Designing a minibinder for a Pseudomonas LytTR-type domain

The target is an HTH LytTR-type domain-containing protein from an unclassified Pseudomonas.

Target sequence: MILKAYRDARFHYMNAREFAAFKADNKYLVGVTAGGREWLLQEGLTLKAIEALLPDMVRLNRGVLVKRALLTEIIRVRVGSNIAITVVTTVGNYTLARRNCVKTIVEIIEHNLRRKKARIYPLESPE

Starting binder sequence: DVFEGGRPSPRMQNLLNLLFDFAVEDKRQGLISKDQEDRVLRIFEFFGLYSPTVQKKYEELKILFAQ

Computed backbone of the complex, before any changes:
Amino acid sequence: MILKAYRDARFHYMNAREFAAFKADNKYLVGVTAGGREWLLQEGLTLKAIEALLPDMVRLNRGVLVKRALLTEIIRVRVGSNIAITVVTTVGNYTLARRNCVKTIVEIIEHNLRRKKARIYPLESPE
Amino acid sequence: DVFEGGRPSPRMQNLLNLLFDFAVEDKRQGLISKDQEDRVLRIFEFFGLYSPTVQKKYEELKILFAQ
């Protein structure tokens, strides 16, 4: 899917797959590329639509999608008297909604295990 | 980097520790689905083969999720 993106006082046409993260910002989405550059995206895009289009994106909260491969570190951060669950990535630190924590961690671990699973199937075969 | 020295890597161990804490809390609040319970158990069963500490957590989760 090709998106109209604004940066440097110009519109650019970019593939949605070029973005490592998407953030809601008022009535617009902001796309973040792997180098950390931010792009203001065309009107009418929703995180729900992007999530349906890009199955390698993970919803961290109401306002953030991030590529699954970038979800490598989750920490607890004290914010005043509260503790925030924070996902640390190469393109930003994002709050992980508490209700999404089990689901998100399971998806991260399962994704990493799939990269290894080709070697696991022979171990379970009768010999 | 799932494993290091035949055991879960430090990063993977941190994820397993967080997963344990959150899954226990969600179960006690009735907020975990059967599908999530099953996936959590499979993860801990697998990593339990490589770490006695994780194996102990797997056994604890089996008891908790049977309730």
């Amino acid at each position: 899917m090709i998106l109209k993106a604004y940066r440097d006082a110009r519109f650019h046409y970019m593939n949605a797959r070029e973005f490592a993260a998407f953030k809601a910002d008022n009535k617009y989405l902001v796309g973040v590329t792997a180098g950390g550059r931010e792009w203001l995206l065309q009107e009418g895009l929703t995180l729900k639509a992007i999530e349906a289009l890009l199955p390698d994106m993970v919803r961290l909260n109401r306002g953030v999608l991030v590529k699954r491969a970038l979800l490598t570190e989750i920490i607890r951060v004290r914010v005043g008297s509260n503790i925030a669950i924070t996902v640390v990535t190469t393109v930003g630190n994002y709050t992980l909604a508490r209700r999404n924590c089990v689901k998100t961690i399971v998806e991260i671990i399962e994704h990493n295990l799939r990269r290894k699973k080709a070697r696991i199937y022979p171990l379970e075969s009768p010999e | 980097d799932v494993f290091e020295g035949g055991r879960p890597s430090p990063r993977m161990q941190n994820l397993l520790n967080l997963l344990f804490d959150f899954a226990v809390e969600d179960k006690r609040q009735g907020l975990i689905s059967k599908d999530q319970e099953d996936r959590v158990l499979r993860i801990f069963e697998f990593f339990g083969l490589y770490s006695p500490t994780v194996q102990k957590k797997y056994e604890e989760l089996k008891i908790l999720f049977a309730q």

Every structure and binding outcome here is computed rather than measured.

Step 1. Q: Is the L15->I plus D26->E variant predicted to bind better than the starting design, worse, or the same?
A: Worse. In the binder's first helix, L15 nestles against target I74, I105 and I109, whereas isoleucine reaches only I109. E26 rests against target V102, giving up D26's salt bridge to target R98, and binder N14 loses its hydrogen bond to the I74 backbone. Either swap could be responsible, and neither is kept.

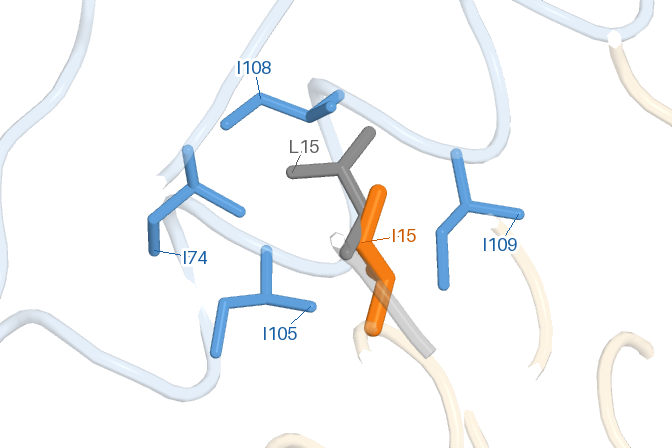
L15->I beside target I74, I105, I108 and I109, with the old side chain gray, the new one orange and target residues blue. Each close-up shows one of several predicted models, with close polar atoms joined by dashes; some don't hold up in repeat predictions, and the text doesn't count them.

Step 2. Q: With V40->Y and I43->D, is the binder expected to hold on as well as before?
A: No, less well. In the second helix, Y40 leans on target V102, which valine only grazed. I43 lay against target V106 and I109, but aspartate loses I109 and brings a negative charge near target E110. That mismatch is a plausible cause, though the swaps are not tested apart. Both are dropped.

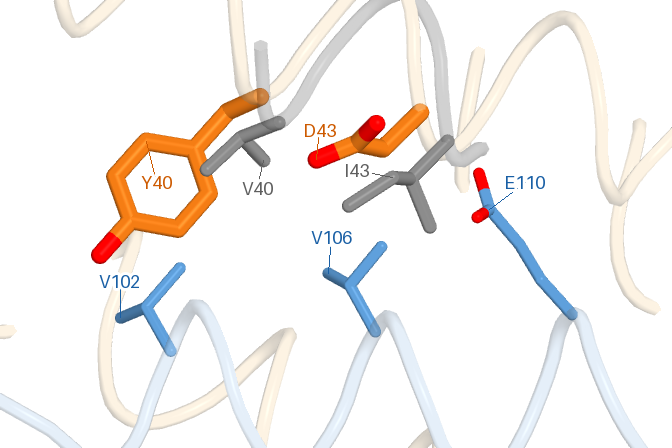
I43->D and V40->Y near target V102, V106 and E110, with the old binder laid onto the new pose.

Step 3. Q: What does Q29->D do to predicted affinity?
A: It leaves it about where it was. Neither side chain at this first-helix position makes lasting contact with the target, which probably explains the indifference. Q29 stays.

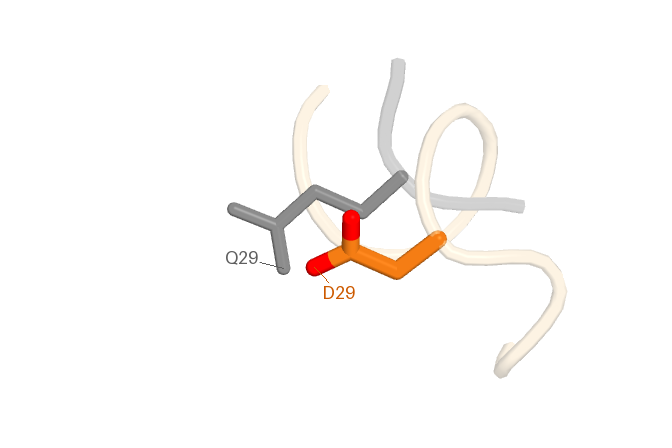
Q29->D, with no target residue close enough to be drawn.

Step 4. Q: Is modelled binding stronger or weaker with R11->Q and F47->W?
A: Neither; about equal. Glutamine gives up R11's contact with target T72 and its hydrogen bond to target N112. In the second helix, F47 sits against target I109 and L113, while tryptophan merely brushes I109. The contacts do not explain why these losses cost so little. The starting design remains the best design so far.

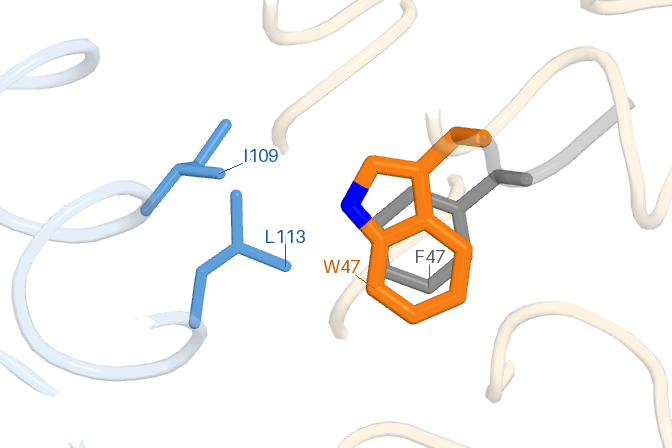
F47->W beside target I109 and L113.

Step 5. Q: Does D21->G help or harm predicted binding?
A: Neither, really. Glycine removes the first helix's salt bridge to target R76, so that pairing appears dispensable, as salt bridges exposed to water often are. The swap is not kept.

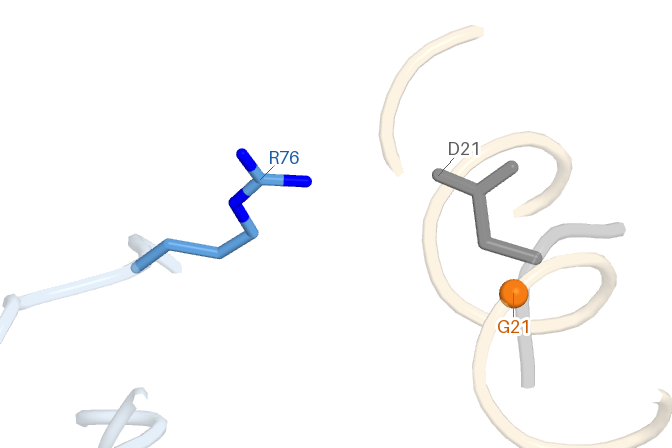
D21->G beside target R76.

Step 6. Q: Is the L15->E variant predicted to be better than the best design so far, worse, or the same?
A: About the same. Glutamate keeps target I109 but loses I74 and I105, and binder D21 parts from target R76. Meanwhile, new salt bridges join binder R11 to target E73 and binder R39 to target E107, perhaps making up the difference. L15 stays.

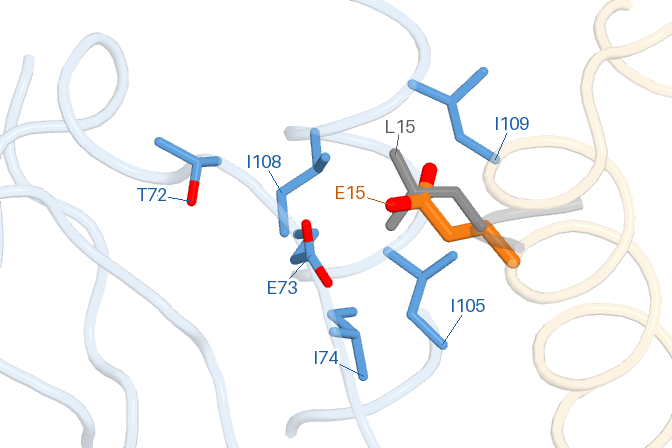
L15->E among target T72, E73, I74, I105, I108 and I109.

Step 7. Q: Is the F22->R variant expected to hold onto the target as well as before?
A: No, it holds on less well. From the first helix, F22 fits among target I85, R98, C101 and I105, with a backbone hydrogen bond to R98. Arginine retains only C101 and places its positive charge near R98. Lost nonpolar contact and charge repulsion probably both contribute, and F22 stays.

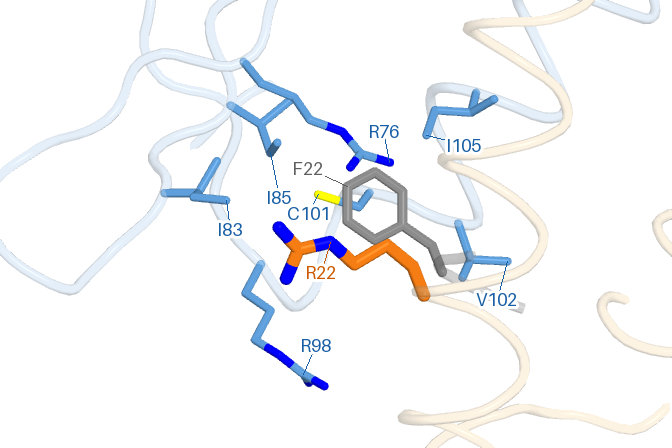
F22->R amid target residues including I85, R98, C101 and I105.

Step 8. Q: What do L19->D and E25->D do to computed affinity?
A: They raise it. Both lie in the first helix. L19 touched target V102, I105 and V106, while D19 touches only I105, and D25 preserves the salt bridge to target R98. Elsewhere, binder M12 gains contact with target N112, and binder R39 pairs with target E107. The shorter side chains may let the binder settle differently, but neither swap can be credited alone. Both are carried forward into the new best design so far.

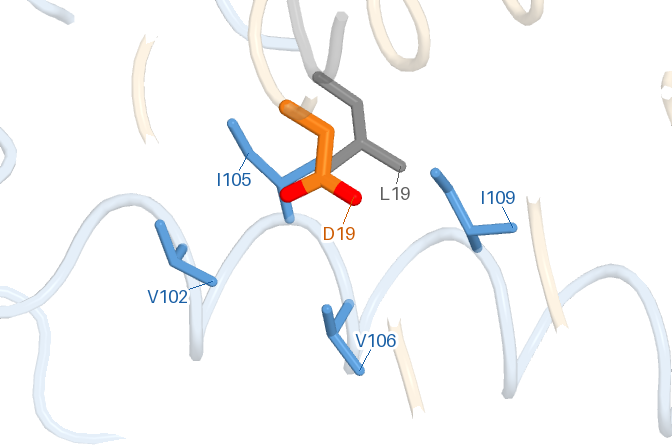
L19->D beside target V102, I105, V106 and I109.

Step 9. Q: Is predicted binding stronger or weaker with M12->L and D21->Y?
A: Weaker. In the first helix, leucine keeps M12's contact with target I109 but not N112, and binder R11 loses its hydrogen bond to N112 too. Y21 gives up the salt bridge to target R76 and finds no replacement. Since glycine was tolerated there, suspicion falls on L12 or on tyrosine's bulk. Neither swap is kept.

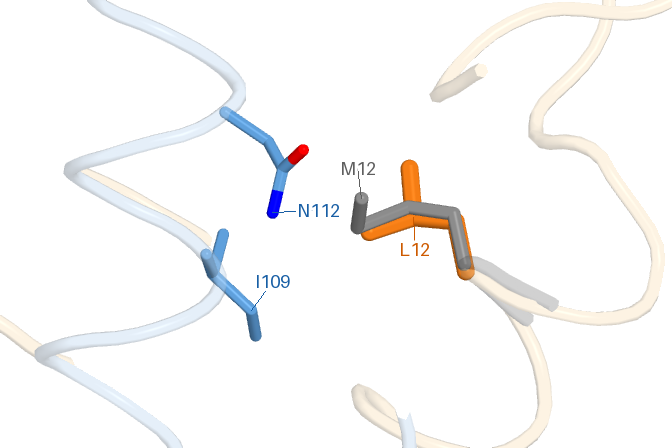
M12->L beside target I109 and N112.

Step 10. Q: Do Q36->R and Y50->L help or harm modelled binding?
A: They harm it greatly, and the variant cannot be placed on the target with confidence. Both positions are in the second helix, where Q36 only skimmed target K103 and Y50 had no lasting target contact. Arginine might repel K103, or losing tyrosine might unsettle the binder's fold, but these are guesses. Both swaps are discarded.

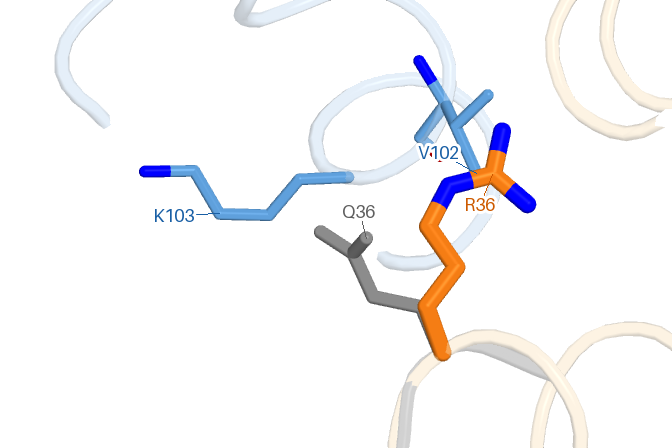
Q36->R near target V102 and K103, with the variant laid onto the earlier design's pose.

Step 11. Q: Is the N14->I variant predicted to bind better, worse, or the same?
A: Worse. From the first helix, N14 hydrogen-bonds to target E73 and the backbone of I74, along a strand. Isoleucine's side chain cannot do this and only grazes target R76. Binder L15 gains target I108, but binder L18 loses I74 and binder F47 loses I109. The strand seems to need a polar partner here, so N14 stays.

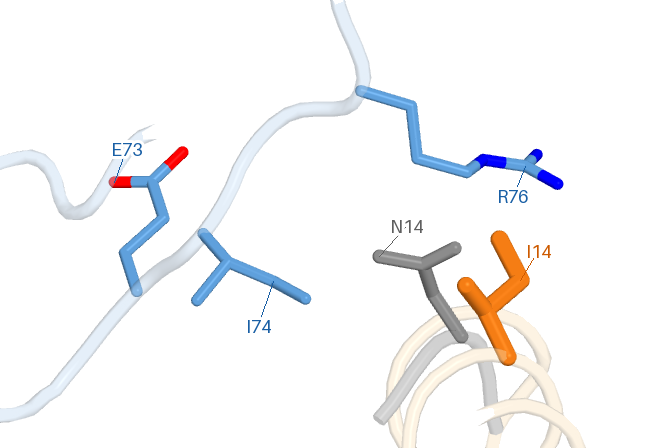
N14->I beside target E73, I74 and R76.

Step 12. Q: With D25->Q and F46->W, is the binder expected to hold on as well as before?
A: Yes, about as well. Q25 replaces the salt bridge to target R98 with a hydrogen bond, and W46, in the second helix, rests on target L113 as phenylalanine did. Each probably does much the same job as before. Neither is adopted.

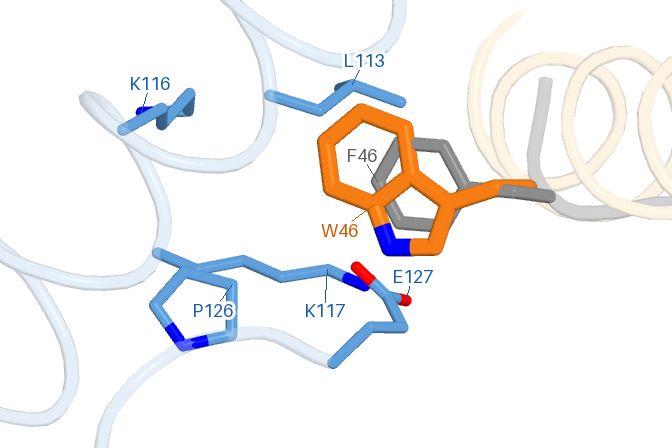
F46->W near target L113, K116, K117, P126 and E127.

Step 13. Q: What does L18->N do to predicted affinity?
A: It raises it. This first-helix position trades nonpolar contact with target I74 for a hydrogen bond to target R76, and binder L15 now reaches target I108 as well. A small polar group may suit a spot beside an arginine better than leucine does. N18 joins D19 and D25 in the best design so far.

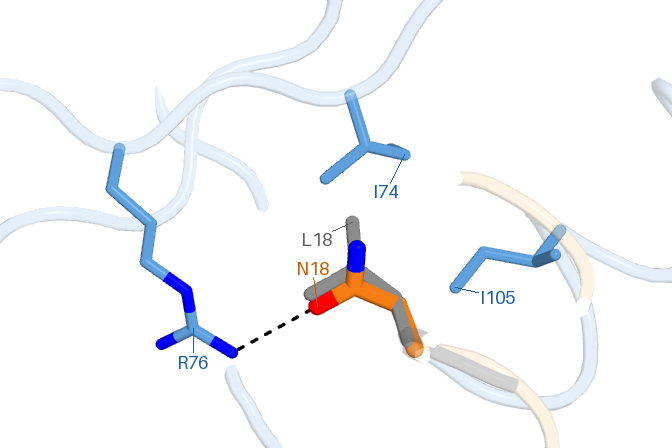
L18->N beside target I74, R76 and I105.

Step 14. Q: Is computed binding stronger or weaker with Q36->E?
A: Neither; about equal. Glutamine lightly brushes target V102 and K103. Glutamate settles against V102 but forms no salt bridge with K103, so its charge seems to add little. Q36 stays.

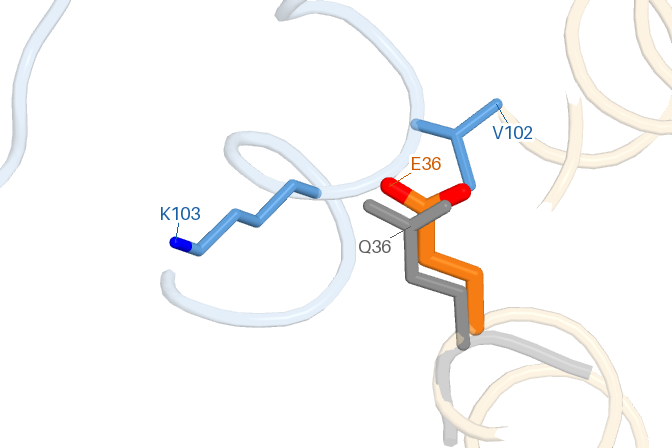
Q36->E beside target V102 and K103.

Step 15. Q: Does I32->L help or harm predicted binding?
A: Neither, really. From the loop between the binder's helices, leucine makes fuller contact with target V102 than isoleucine does, apparently too small a change to matter. I32 stays.

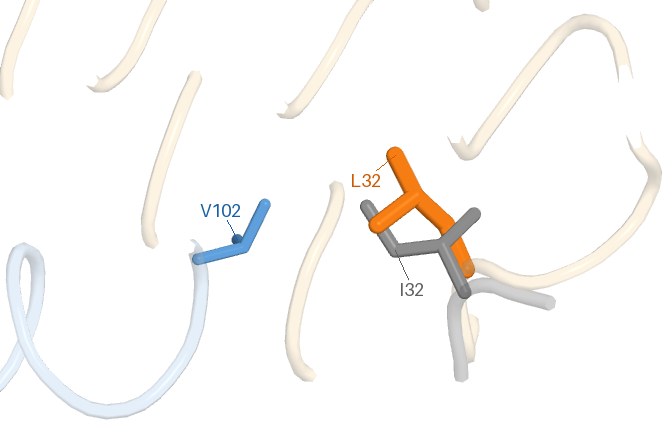
I32->L beside target V102.

Step 16. Q: Is the L15->K variant predicted to be better than the best design so far, worse, or the same?
A: Far worse, with no trustworthy bound arrangement. L15 sits among target I74, I105, I108 and I109, an unwelcoming place for a charge. Yet glutamate was tolerated here in the starting design, so charge alone is an incomplete explanation. Lysine's positive sign or greater length may matter, as may the swaps adopted since. L15 stays.

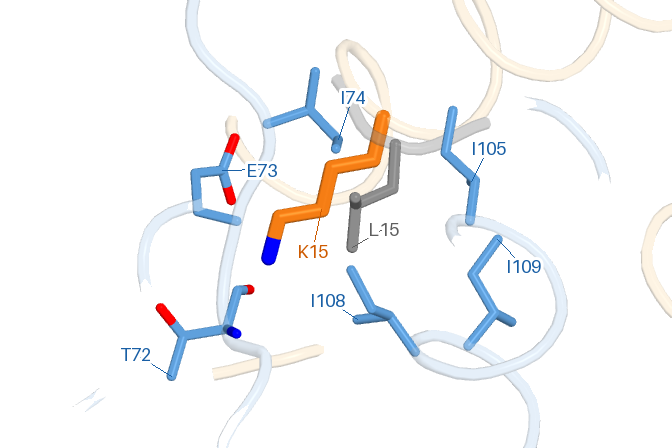
L15->K near target I74, I105, I108 and I109, with the variant laid onto the earlier design's pose.

The best design overall comes from step 13 and carries L18->N, L19->D and E25->D. It is predicted to bind far better than the starting design, with a confidently modelled interface.

Final binder sequence: DVFEGGRPSPRMQNLLNNDFDFAVDDKRQGLISKDQEDRVLRIFEFFGLYSPTVQKKYEELKILFAQ

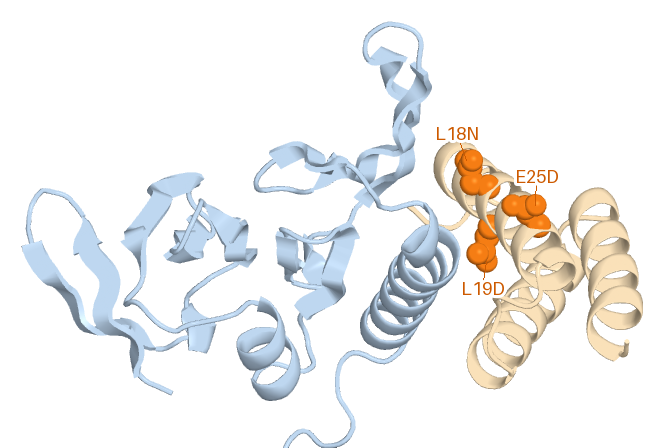
The whole final complex, with the target pale blue, the binder pale orange and the side chains that differ from the start as orange spheres.

The predictions favor a binder with nonpolar side chains along the target's helical face: L15 among the isoleucines, aromatic F22 by I85, C101 and I105, M12 and I43 against I109, and aromatic residues at 46 and 47 by L113. Around these they favor polar partners: N14 for target E73 and the I74 backbone, N18 for target R76, and acidic residues at 25 and 26 for target R98, though glutamine at 25 appears tolerated. Binder R39 pairs with target E107 and E110 but is never swapped, and aspartate at 19 is favored only as tested, together with D25.

The predictions argue against lysine at binder position 15, arginine at 22 and isoleucine at 14. They also disfavor the pairs I15 with E26, Y40 with D43, L12 with Y21, and especially R36 with L50, without settling which member is at fault.